Designing an antibody Fv against a Sandaracinus amylolyticus protein

A lone tyrosine stands out among the many glutamates and aspartates of this binding site, which is built mostly from strands. The target is a bacterial spore germination immunoglobulin-like domain-containing protein from Sandaracinus amylolyticus.

Target sequence: MRGRTLLIAITCALTAAACGTTPTEMHAEGTQRVPAAKAEIDVEMEGTHRDVDVQVSDLPEPQSLGEDFSRYGVWMIPSGGAPQFVGFLRYQSDIEYGELETRAPLDPVEIVVTAERGEIGTEPSDVVVLRRRID

Starting Fv: VH: EVKLLESGPGLVAPSESLSITCTISGFSLTDYGVSWIRQPPGKGLEWLGVIWPDGDTYFNSLFKSRLSITRDNSKSQVFLEMDSLQTDDTAMYYCAKGTLAKEMDYWGQGTSVTVSS VL: EIVMTQSPKFMSTSIGDRVNITCKATQNRIIRRTWYQQKPGQSPQALIFLAKHRATGVPARFTGSGSGTDFTLTINNVKSEDLADYFCLQAGRRASTFGSGTKLEIK

Here is the predicted structure of the unmutated complex.
């Protein structure tokens, strides 16, 4: 019985658990529009995708960045591709903090956080809070 | 009024299992996570695990094979199970409420568990 | 796995003094840092969330700071009620890790 795929799968699972226990931590600083903002982006490989945890601190209320801004949007921009909206930060003004858990493709993308008005369009706003490439 | 109350067996024999119930009020398990922490006598705090509002559970890798966390949202209860207790599992056991931004912001009073023959 | 090394382990101080308690992490996690106070015979109580935001009811003489792998709890103008054990935490969705603890005694 050379088809001990179960043993190989068990070995891979044990190896994967050991390899996948430490997410990659990345950091980003705010743009000139939001110079105090700081981000931690934790990236963990999950087979066919990456789990991404976006955390942003020292975020002012969106309205302070322009009238009618109400939320912070998160976008992923593939190399040479169109921006893809992935969600809004869950923003808490009392602690100036926002977070979003999302998924990213295995291919390199740039994560971009923007201040956004009402309904989300097809393109991010021009008010960029921070950006970070994940490879 | 946020409250958490732990209820456990007090005394457990070596190699046996521990079950502790955390009964909560003043918040919903669909809105907040519940963490489990223990403190051996005269020692520091050890994080054991968490159950999040979506039902996901995570455990301290040192205890992972021995731990289970479950809940009953309709009864406002969270349950900790721990297998194969030894004397060094003697501790005060706490449950605590939180979110990722404000983790363990409210704690129960704790329940004492002694593992002795 | 994240290891949190806290210093000092013990500190004896006088009323009115300034005290610094430091935590070092093995990973560069900078945002979800929390401090707890545990008075004798009590459950822990939160002091500081997100490195610098005081929990409700915490006096302004408690402040949090830090960068990189190091973060600090500062107690200004120590009072007799500050007799306690102090613990740092690195919080995460999949795991949280407490520091080793600091026992503060008041002379």
């Amino acid at each position: 019985m050379r088809g001990r795929t179960l043993l190989i799968a068990i070995t891979c699972a044990l190896t994967a658990a050991a390899c996948g226990t430490t997410p990659t931590e990345m950091h980003a600083e705010g743009t000139q529009r939001v110079p105090a903002a700081k981000a931690e982006i934790d990236v963990e490989m999950e087979g066919t995708h990456r789990d991404v945890d976006v955390q942003v601190s020292d975020l002012p209320e969106p309205q302070s960045l322009g009238e009618d801004f109400s939320r912070y949007g998160v976008w992923m921009i593939p190399s040479g591709g169109a921006p893809q909206f992935v969600g809004f930060l869950r923003y808490q003004s009392d602690i100036e903090y926002g977070e979003l858990e999302t998924r990213a493709p295995l291919d390199p993308v740039e994560i971009v956080v923007t201040a956004e008005r009402g309904e989300i369009g097809t393109e991010p706003s021009d008010v960029v809070v921070l950006r970070r490439r994940i490879d | 009024e946020v409250k958490l109350l732990e209820s456990g067996p007090g005394l457990v024999a070596p190699s046996e299992s521990l079950s502790i119930t955390c009964t909560i009020s003043g918040f919903s398990l669909t809105d907040y996570g519940v963490s489990w922490i223990r403190q051996p006598p005269g020692k520091g705090l050890e994080w054991l695990g968490v159950i999040w509002p979506d039902g996901d559970t995570y455990f301290n890798s040192l205890f992972k094979s021995r731990l289970s966390i479950t809940r009953d949202n309709s009864k406002s209860q969270v349950f900790l199970e721990m297998d194969s207790l030894q004397t060094d599992d003697t501790a005060m056991y706490y449950c605590a409420k939180g979110t990722l931004a404000k983790e363990m912001d409210y704690w129960g009073q704790g329940t004492s568990v002694t593992v002795s023959s | 796995e994240i290891v949190m090394t806290q210093s000092p382990k013990f500190m004896s101080t006088s009323i009115g003094d300034r005290v610094n308690i430091t935590c070092k992490a093995t990973q560069n996690r900078i945002i979800r840092r929390t401090w707890y106070q545990q008075k004798p015979g009590q459950s822990p109580q939160a002091l500081i969330f997100l490195a610098k935001h005081r929990a409700t009811g915490v006096p302004a003489r408690f402040t949090g700071s830090g960068s990189g792998t190091d973060f600090t709890l500062t107690i200004n103008n120590v009072k007799s009620e500050d007799l306690a054990d102090y613990f740092c935490l690195q919080a995460g969705r999949r795991a949280s890790t407490f520091g080793s603890g600091t026992k503060l005694e008041i002379k």

Every structure and outcome here comes from computational prediction, and none has been measured in the laboratory. Binder residues are labelled heavy-chain or light-chain and numbered sequentially along each chain. Each variant is built on and compared with the baseline, the best design so far.

What happens when heavy-chain L100I and A101G in CDR-H3 are combined with light-chain A51V in CDR-L2 and R93K in CDR-L3?

Result: The variant is predicted to bind more tightly and becomes the baseline. Heavy-chain I100 keeps the leucine's contact with target E99, adding packing against target Y97 and a backbone hydrogen bond to target Q92. Heavy-chain G101 only grazes the tyrosine on which the alanine rested. Light-chain K93 preserves the salt bridge to target E101, and light-chain position 51 stays out of steady contact. Light-chain R32 trades its hydrogen bond to target Y97 for packing and loses its salt bridge to target D53. A better seated CDR-H3 may explain the gain, but no change is isolated.

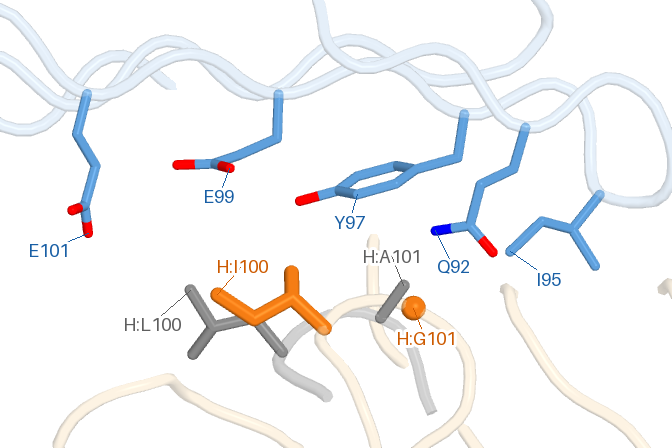
Heavy-chain L100I and A101G, with old side chains gray, new ones orange, and target Q92, I95, Y97 and E99 blue. In every panel, a dashed line is a polar contact in that particular model; the discussion ignores those that don't recur across predictions.

How does the design respond to heavy-chain T99A in CDR-H3 with light-chain I30E in CDR-L1?

Result: The modelled interface improves, and both changes are carried forward. Light-chain I30 only brushed target K38 and E40, whereas the glutamate forms a salt bridge with the first and a backbone hydrogen bond to the second. Heavy-chain A99 gives up a faint contact with target Q92. The new charge pair plausibly outweighs repulsion from nearby target E29, although either change could contribute.

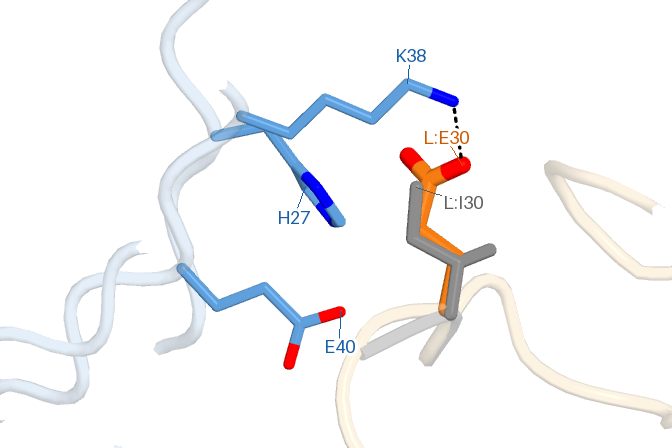
Light-chain I30E beside target H27, K38 and E40.

What does light-chain R29A do in CDR-L1?

Result: It is predicted to impair binding severely. The arginine formed salt bridges with target E25, E40 and D42, while alanine merely skims target H27. Neighbouring light-chain E30 also loses its bonds to target K38 and E40. A long, positive side chain appears both to match this acidic cluster and to hold the loop in place.

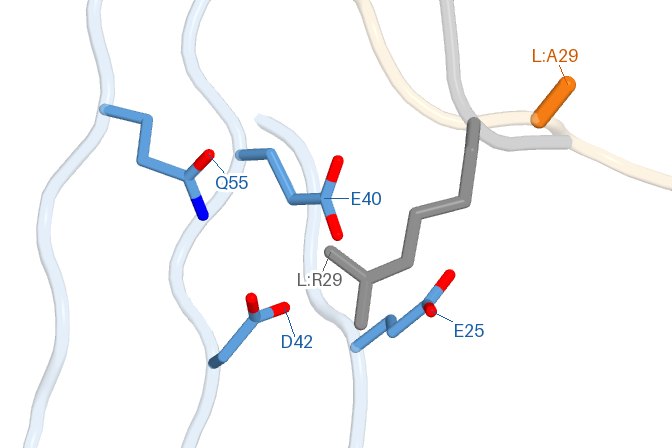
Light-chain R29A with target E25, E40 and D42.

Suppose CDR-L1 receives light-chain N28A and R29N. What follows?

Result: This variant is predicted to bind far more weakly and is set aside. Light-chain A28 loses the backbone hydrogen bond to target H27, and light-chain N29 replaces the arginine's salt bridges with a glancing contact at target E40. The binder shifts, and light-chain E30 parts from target K38. Read alongside light-chain R29A, this suggests that polarity cannot replace charge and reach, though the second change may add to the loss.

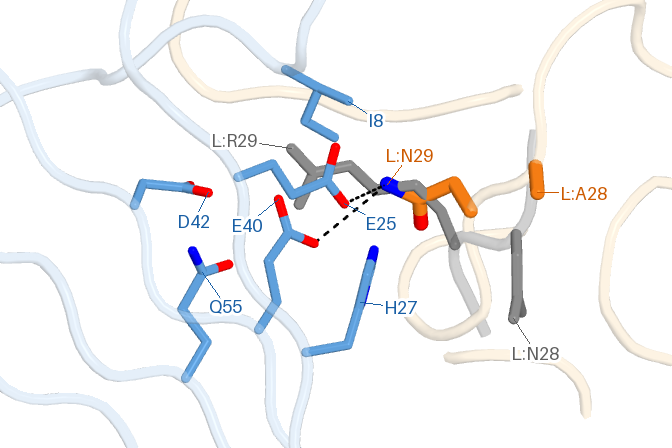
Light-chain R29N and N28A near target E25, H27, E40 and D42.

What is the effect of heavy-chain K102G together with light-chain I31M, R32W and L50F?

Result: The modelled interface deteriorates sharply, so the baseline stands. Beforehand, heavy-chain K102 in CDR-H3 paired with target D94, and light-chain L50 in CDR-L2 lay against target I95 and Y97. In CDR-L1, light-chain I31 nestled among target A39, E40, Q55, S57 and Y97, while light-chain R32 hydrogen-bonded to target Q55. The variant cannot be placed reliably on the target, so crowding by the larger side chains is only a guess.

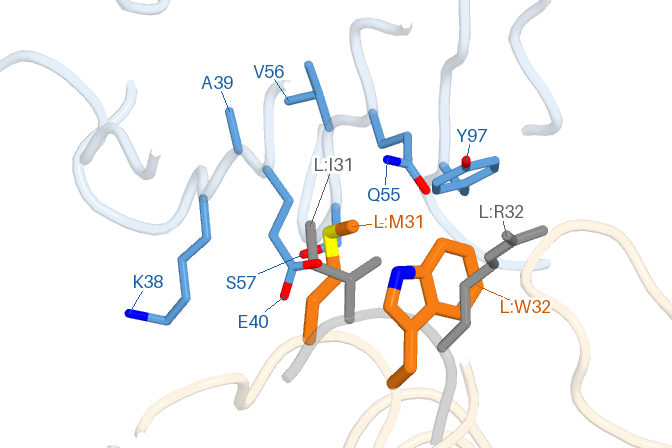
Light-chain I31M and R32W with target A39, E40, Q55, S57 and Y97.

How does heavy-chain K102L fare alone?

Result: It is predicted to be tolerated, with no clear gain, and is not kept. Leucine loses the lysine's salt bridge to target D94 and its contact with target I95. As the binder shifts, light-chain F49 meets that isoleucine and light-chain Q27 meets target E25. These contacts may compensate, and the lysine seems dispensable in this baseline.

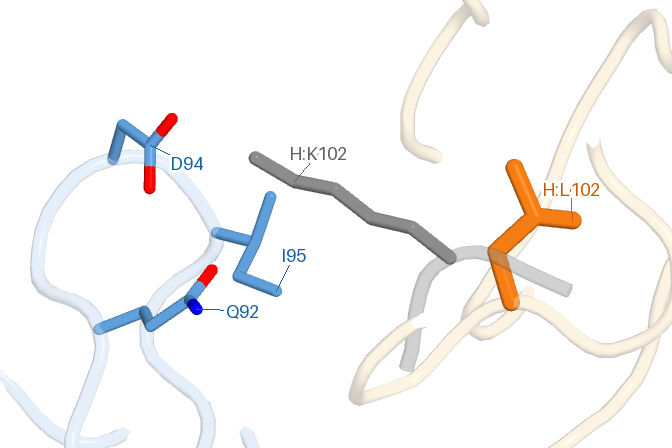
Heavy-chain K102L beside target Q92, D94 and I95.

What comes of placing a positive charge in CDR-L2 with light-chain L50R?

Result: The change is predicted to be very damaging, and leucine stays. Arginine still lies against target Y97, but loses target I95 and finds no salt bridge. The binder moves, breaking the hydrogen bond from light-chain H53 to the backbone of target D94. This patch seems to prefer a nonpolar partner despite its acidic surroundings.

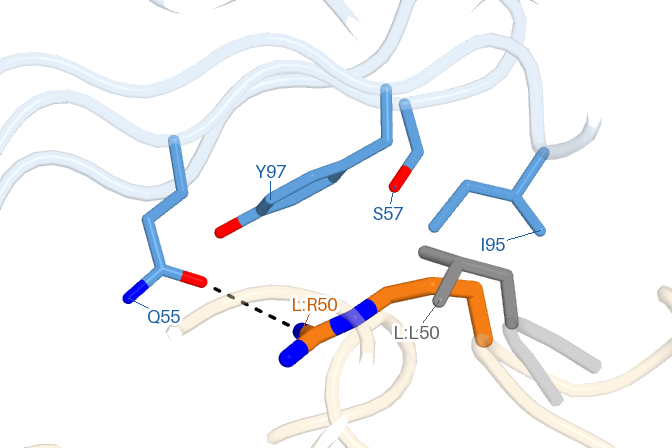
Light-chain L50R with target Q55, S57, I95 and Y97.

Where does heavy-chain G101H lead when joined by light-chain I31R, L50S and R94D?

Result: Predicted binding is much weaker, and the changes are dropped. No dependable arrangement of the complex emerges, leaving only the old contacts as clues. Light-chain R94 in CDR-L3 paired with target E44, which an aspartate would probably repel. Light-chain I31 and L50 supplied nonpolar packing around target Y97, where histidine might also crowd the space beside heavy-chain G101. The blame cannot be apportioned.

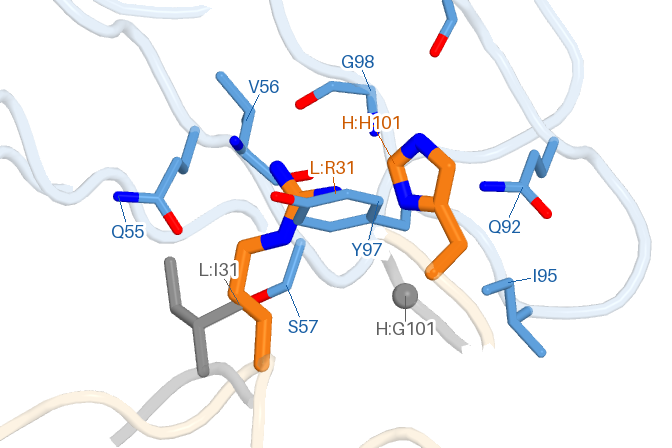
Light-chain I31R and heavy-chain G101H, laid onto the baseline's pose, with target Q55, S57, Q92, I95 and Y97.

What if heavy-chain G101T accompanies light-chain E30I, H53Y and G92L?

Result: The combination is predicted to impair binding and is not adopted. Light-chain I30 keeps the backbone hydrogen bond to target E40 but cannot pair with target K38. In CDR-L2, light-chain Y53 holds on to target I95 while losing the histidine's contacts with target D94 and E96. Heavy-chain T101 now leans on target Y97, which heavy-chain I100 leaves as the binder shifts, and light-chain L92 in CDR-L3 just reaches target D42. The outcome fits a useful role for the lost charge pair without proving it.

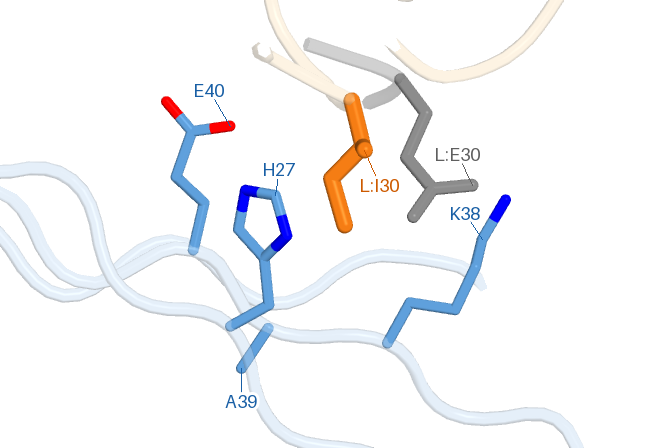
Light-chain E30I beside target H27, K38, A39 and E40.

How do light-chain N28L, I31M, H53E and K93Y act together?

Result: They are predicted to be highly damaging, and the baseline holds. The original residues engaged target H27, the patch around target Y97, the loop at target I95, and target E101, respectively. Losing a lysine and adding a glutamate may suit this acidic surface poorly, but the modelled complex is too uncertain for contacts to explain the loss.

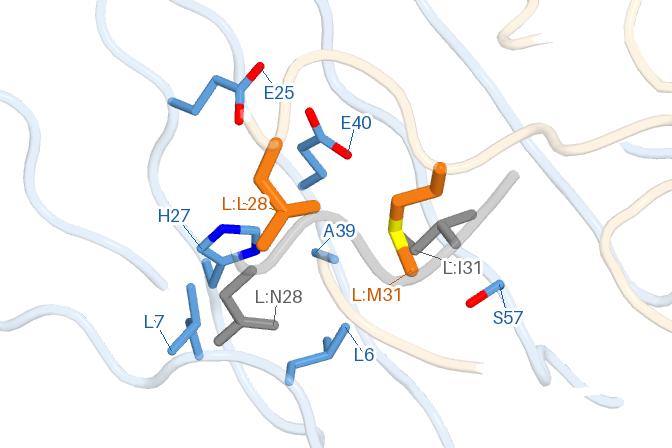
Light-chain I31M and N28L with target E25, H27, A39, E40 and S57.

What does heavy-chain E103V do in CDR-H3?

Result: It is predicted to be advantageous and joins the baseline. Neither glutamate nor valine makes steady contact with the target, so direct contacts do not explain the gain. The binder settles differently: heavy-chain K102 switches from target D94 to E101, and light-chain R29 gains packing against target E40. Removing a negative charge may ease longer-range repulsion or reshape the loop.

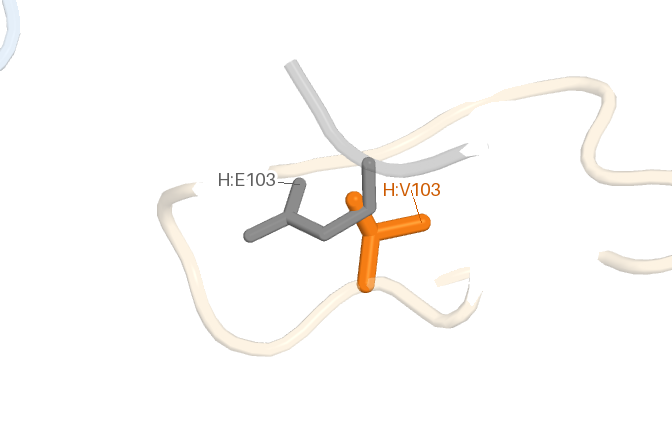
Heavy-chain E103V, with no target residue near enough to draw.

What happens when heavy-chain K102L is paired with light-chain I31D?

Result: The modelled interface deteriorates greatly, and neither change is kept. Of the isoleucine's broad contact at light-chain position 31, aspartate retains only a trace at target E40. Heavy-chain L102 loses the salt bridge to target E101, and the binder shifts. Because heavy-chain K102L was tolerated earlier, a negative charge beside target E40 is the likelier cause, although the lysine had a different partner then.

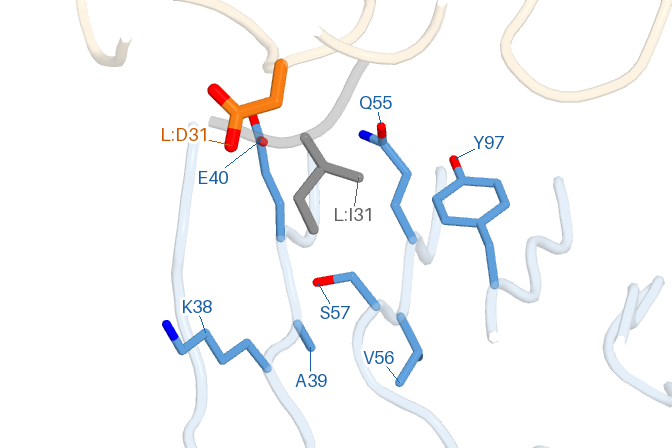
Light-chain I31D with target A39, E40, Q55, S57 and Y97.

How does the design fare with heavy-chain I100S and light-chain H53I?

Result: It is predicted to bind more weakly, leaving the baseline in place. Heavy-chain S100 hydrogen-bonds to target Q92 and still meets target Y97, but no longer reaches target E99. Light-chain I53 stays against target I95 without the histidine's hydrogen bond to its backbone. Either the reduced packing or the missing bond could be responsible.

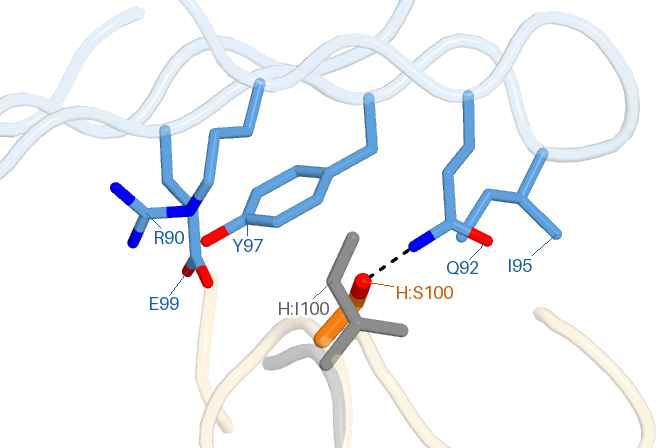
Heavy-chain I100S near target Q92, Y97 and E99.

What is the effect of light-chain R32L in CDR-L1?

Result: Predicted binding is about unchanged, and the baseline keeps arginine. Leucine gives up salt bridges to target D53 and E99 and a hydrogen bond to target Y97, yet fits against target Q55 and Y97. Heavy-chain K102 takes over the abandoned acidic partners, which may explain why the exchange costs so little.

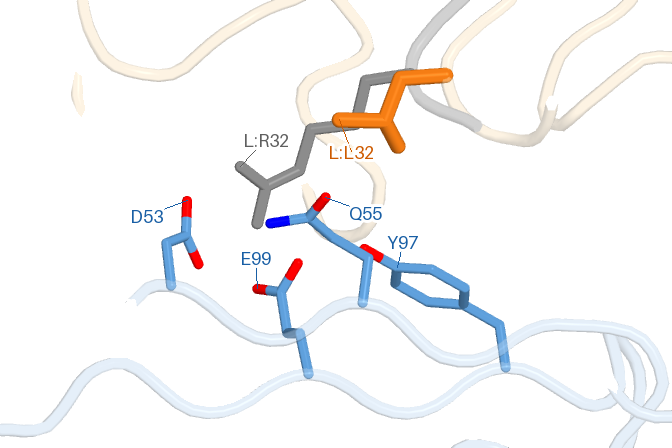
Light-chain R32L with target D53, Q55, Y97 and E99.

What follows from light-chain I31P in the same loop?

Result: Proline is predicted to impair binding greatly and is not retained. It still meets target E40 and Q55 but loses the isoleucine's contacts with target A39, S57 and Y97. Its compact ring probably covers too little of the patch and may also constrain the backbone unfavorably.

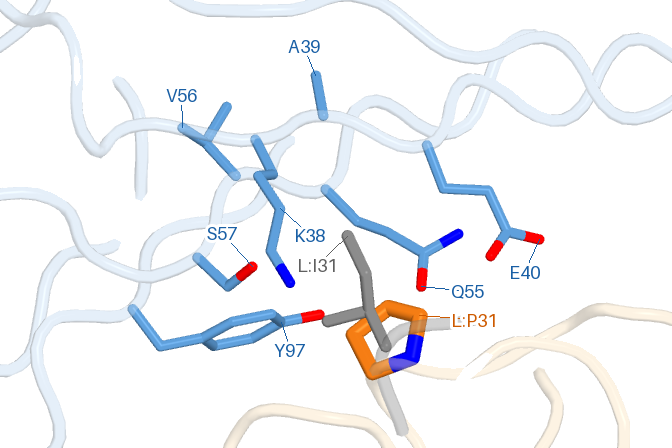
Light-chain I31P among target A39, E40, Q55, S57 and Y97.

The best design overall is the baseline reached with heavy-chain E103V, which is predicted to bind far more tightly than the start and has a confidently modelled interface. It also carries heavy-chain T99A, L100I and A101G and light-chain I30E, A51V and R93K.

Final Fv: VH: EVKLLESGPGLVAPSESLSITCTISGFSLTDYGVSWIRQPPGKGLEWLGVIWPDGDTYFNSLFKSRLSITRDNSKSQVFLEMDSLQTDDTAMYYCAKGAIGKVMDYWGQGTSVTVSS VL: EIVMTQSPKFMSTSIGDRVNITCKATQNREIRRTWYQQKPGQSPQALIFLVKHRATGVPARFTGSGSGTDFTLTINNVKSEDLADYFCLQAGKRASTFGSGTKLEIK

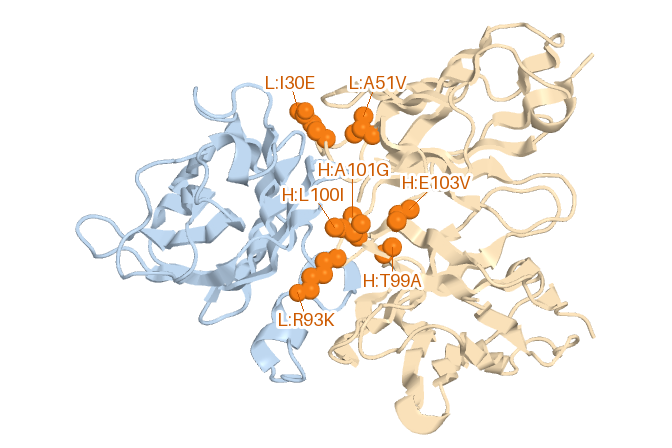
The final complex, with the target pale blue, the binder pale orange, and side chains that differ from the start as orange spheres.

The predictions favor a binder anchored by CDR-L1, with nonpolar packing around target Y97 and positive charges facing the acidic clusters. Single changes give the firmest support to arginine at light-chain 29, reaching target D42, isoleucine at light-chain 31, spanning the patch between target A39 and Y97, and leucine at light-chain 50, beside the same tyrosine.

Combined changes lend more tentative support to isoleucine at heavy-chain 100, asparagine at light-chain 28 by target H27, glutamate at light-chain 30 opposite target K38, histidine at light-chain 53 bonding to the backbone of target I95, and arginine at light-chain 94 facing target E44, E46 and D51. Heavy-chain 103 does better with valine than glutamate. Heavy-chain 102 and light-chain 32 each tolerate leucine as a single change, so some salt bridges appear replaceable. The predictions argue against short neutral residues at light-chain 29, proline and probably charged residues at light-chain 31, and arginine at light-chain 50.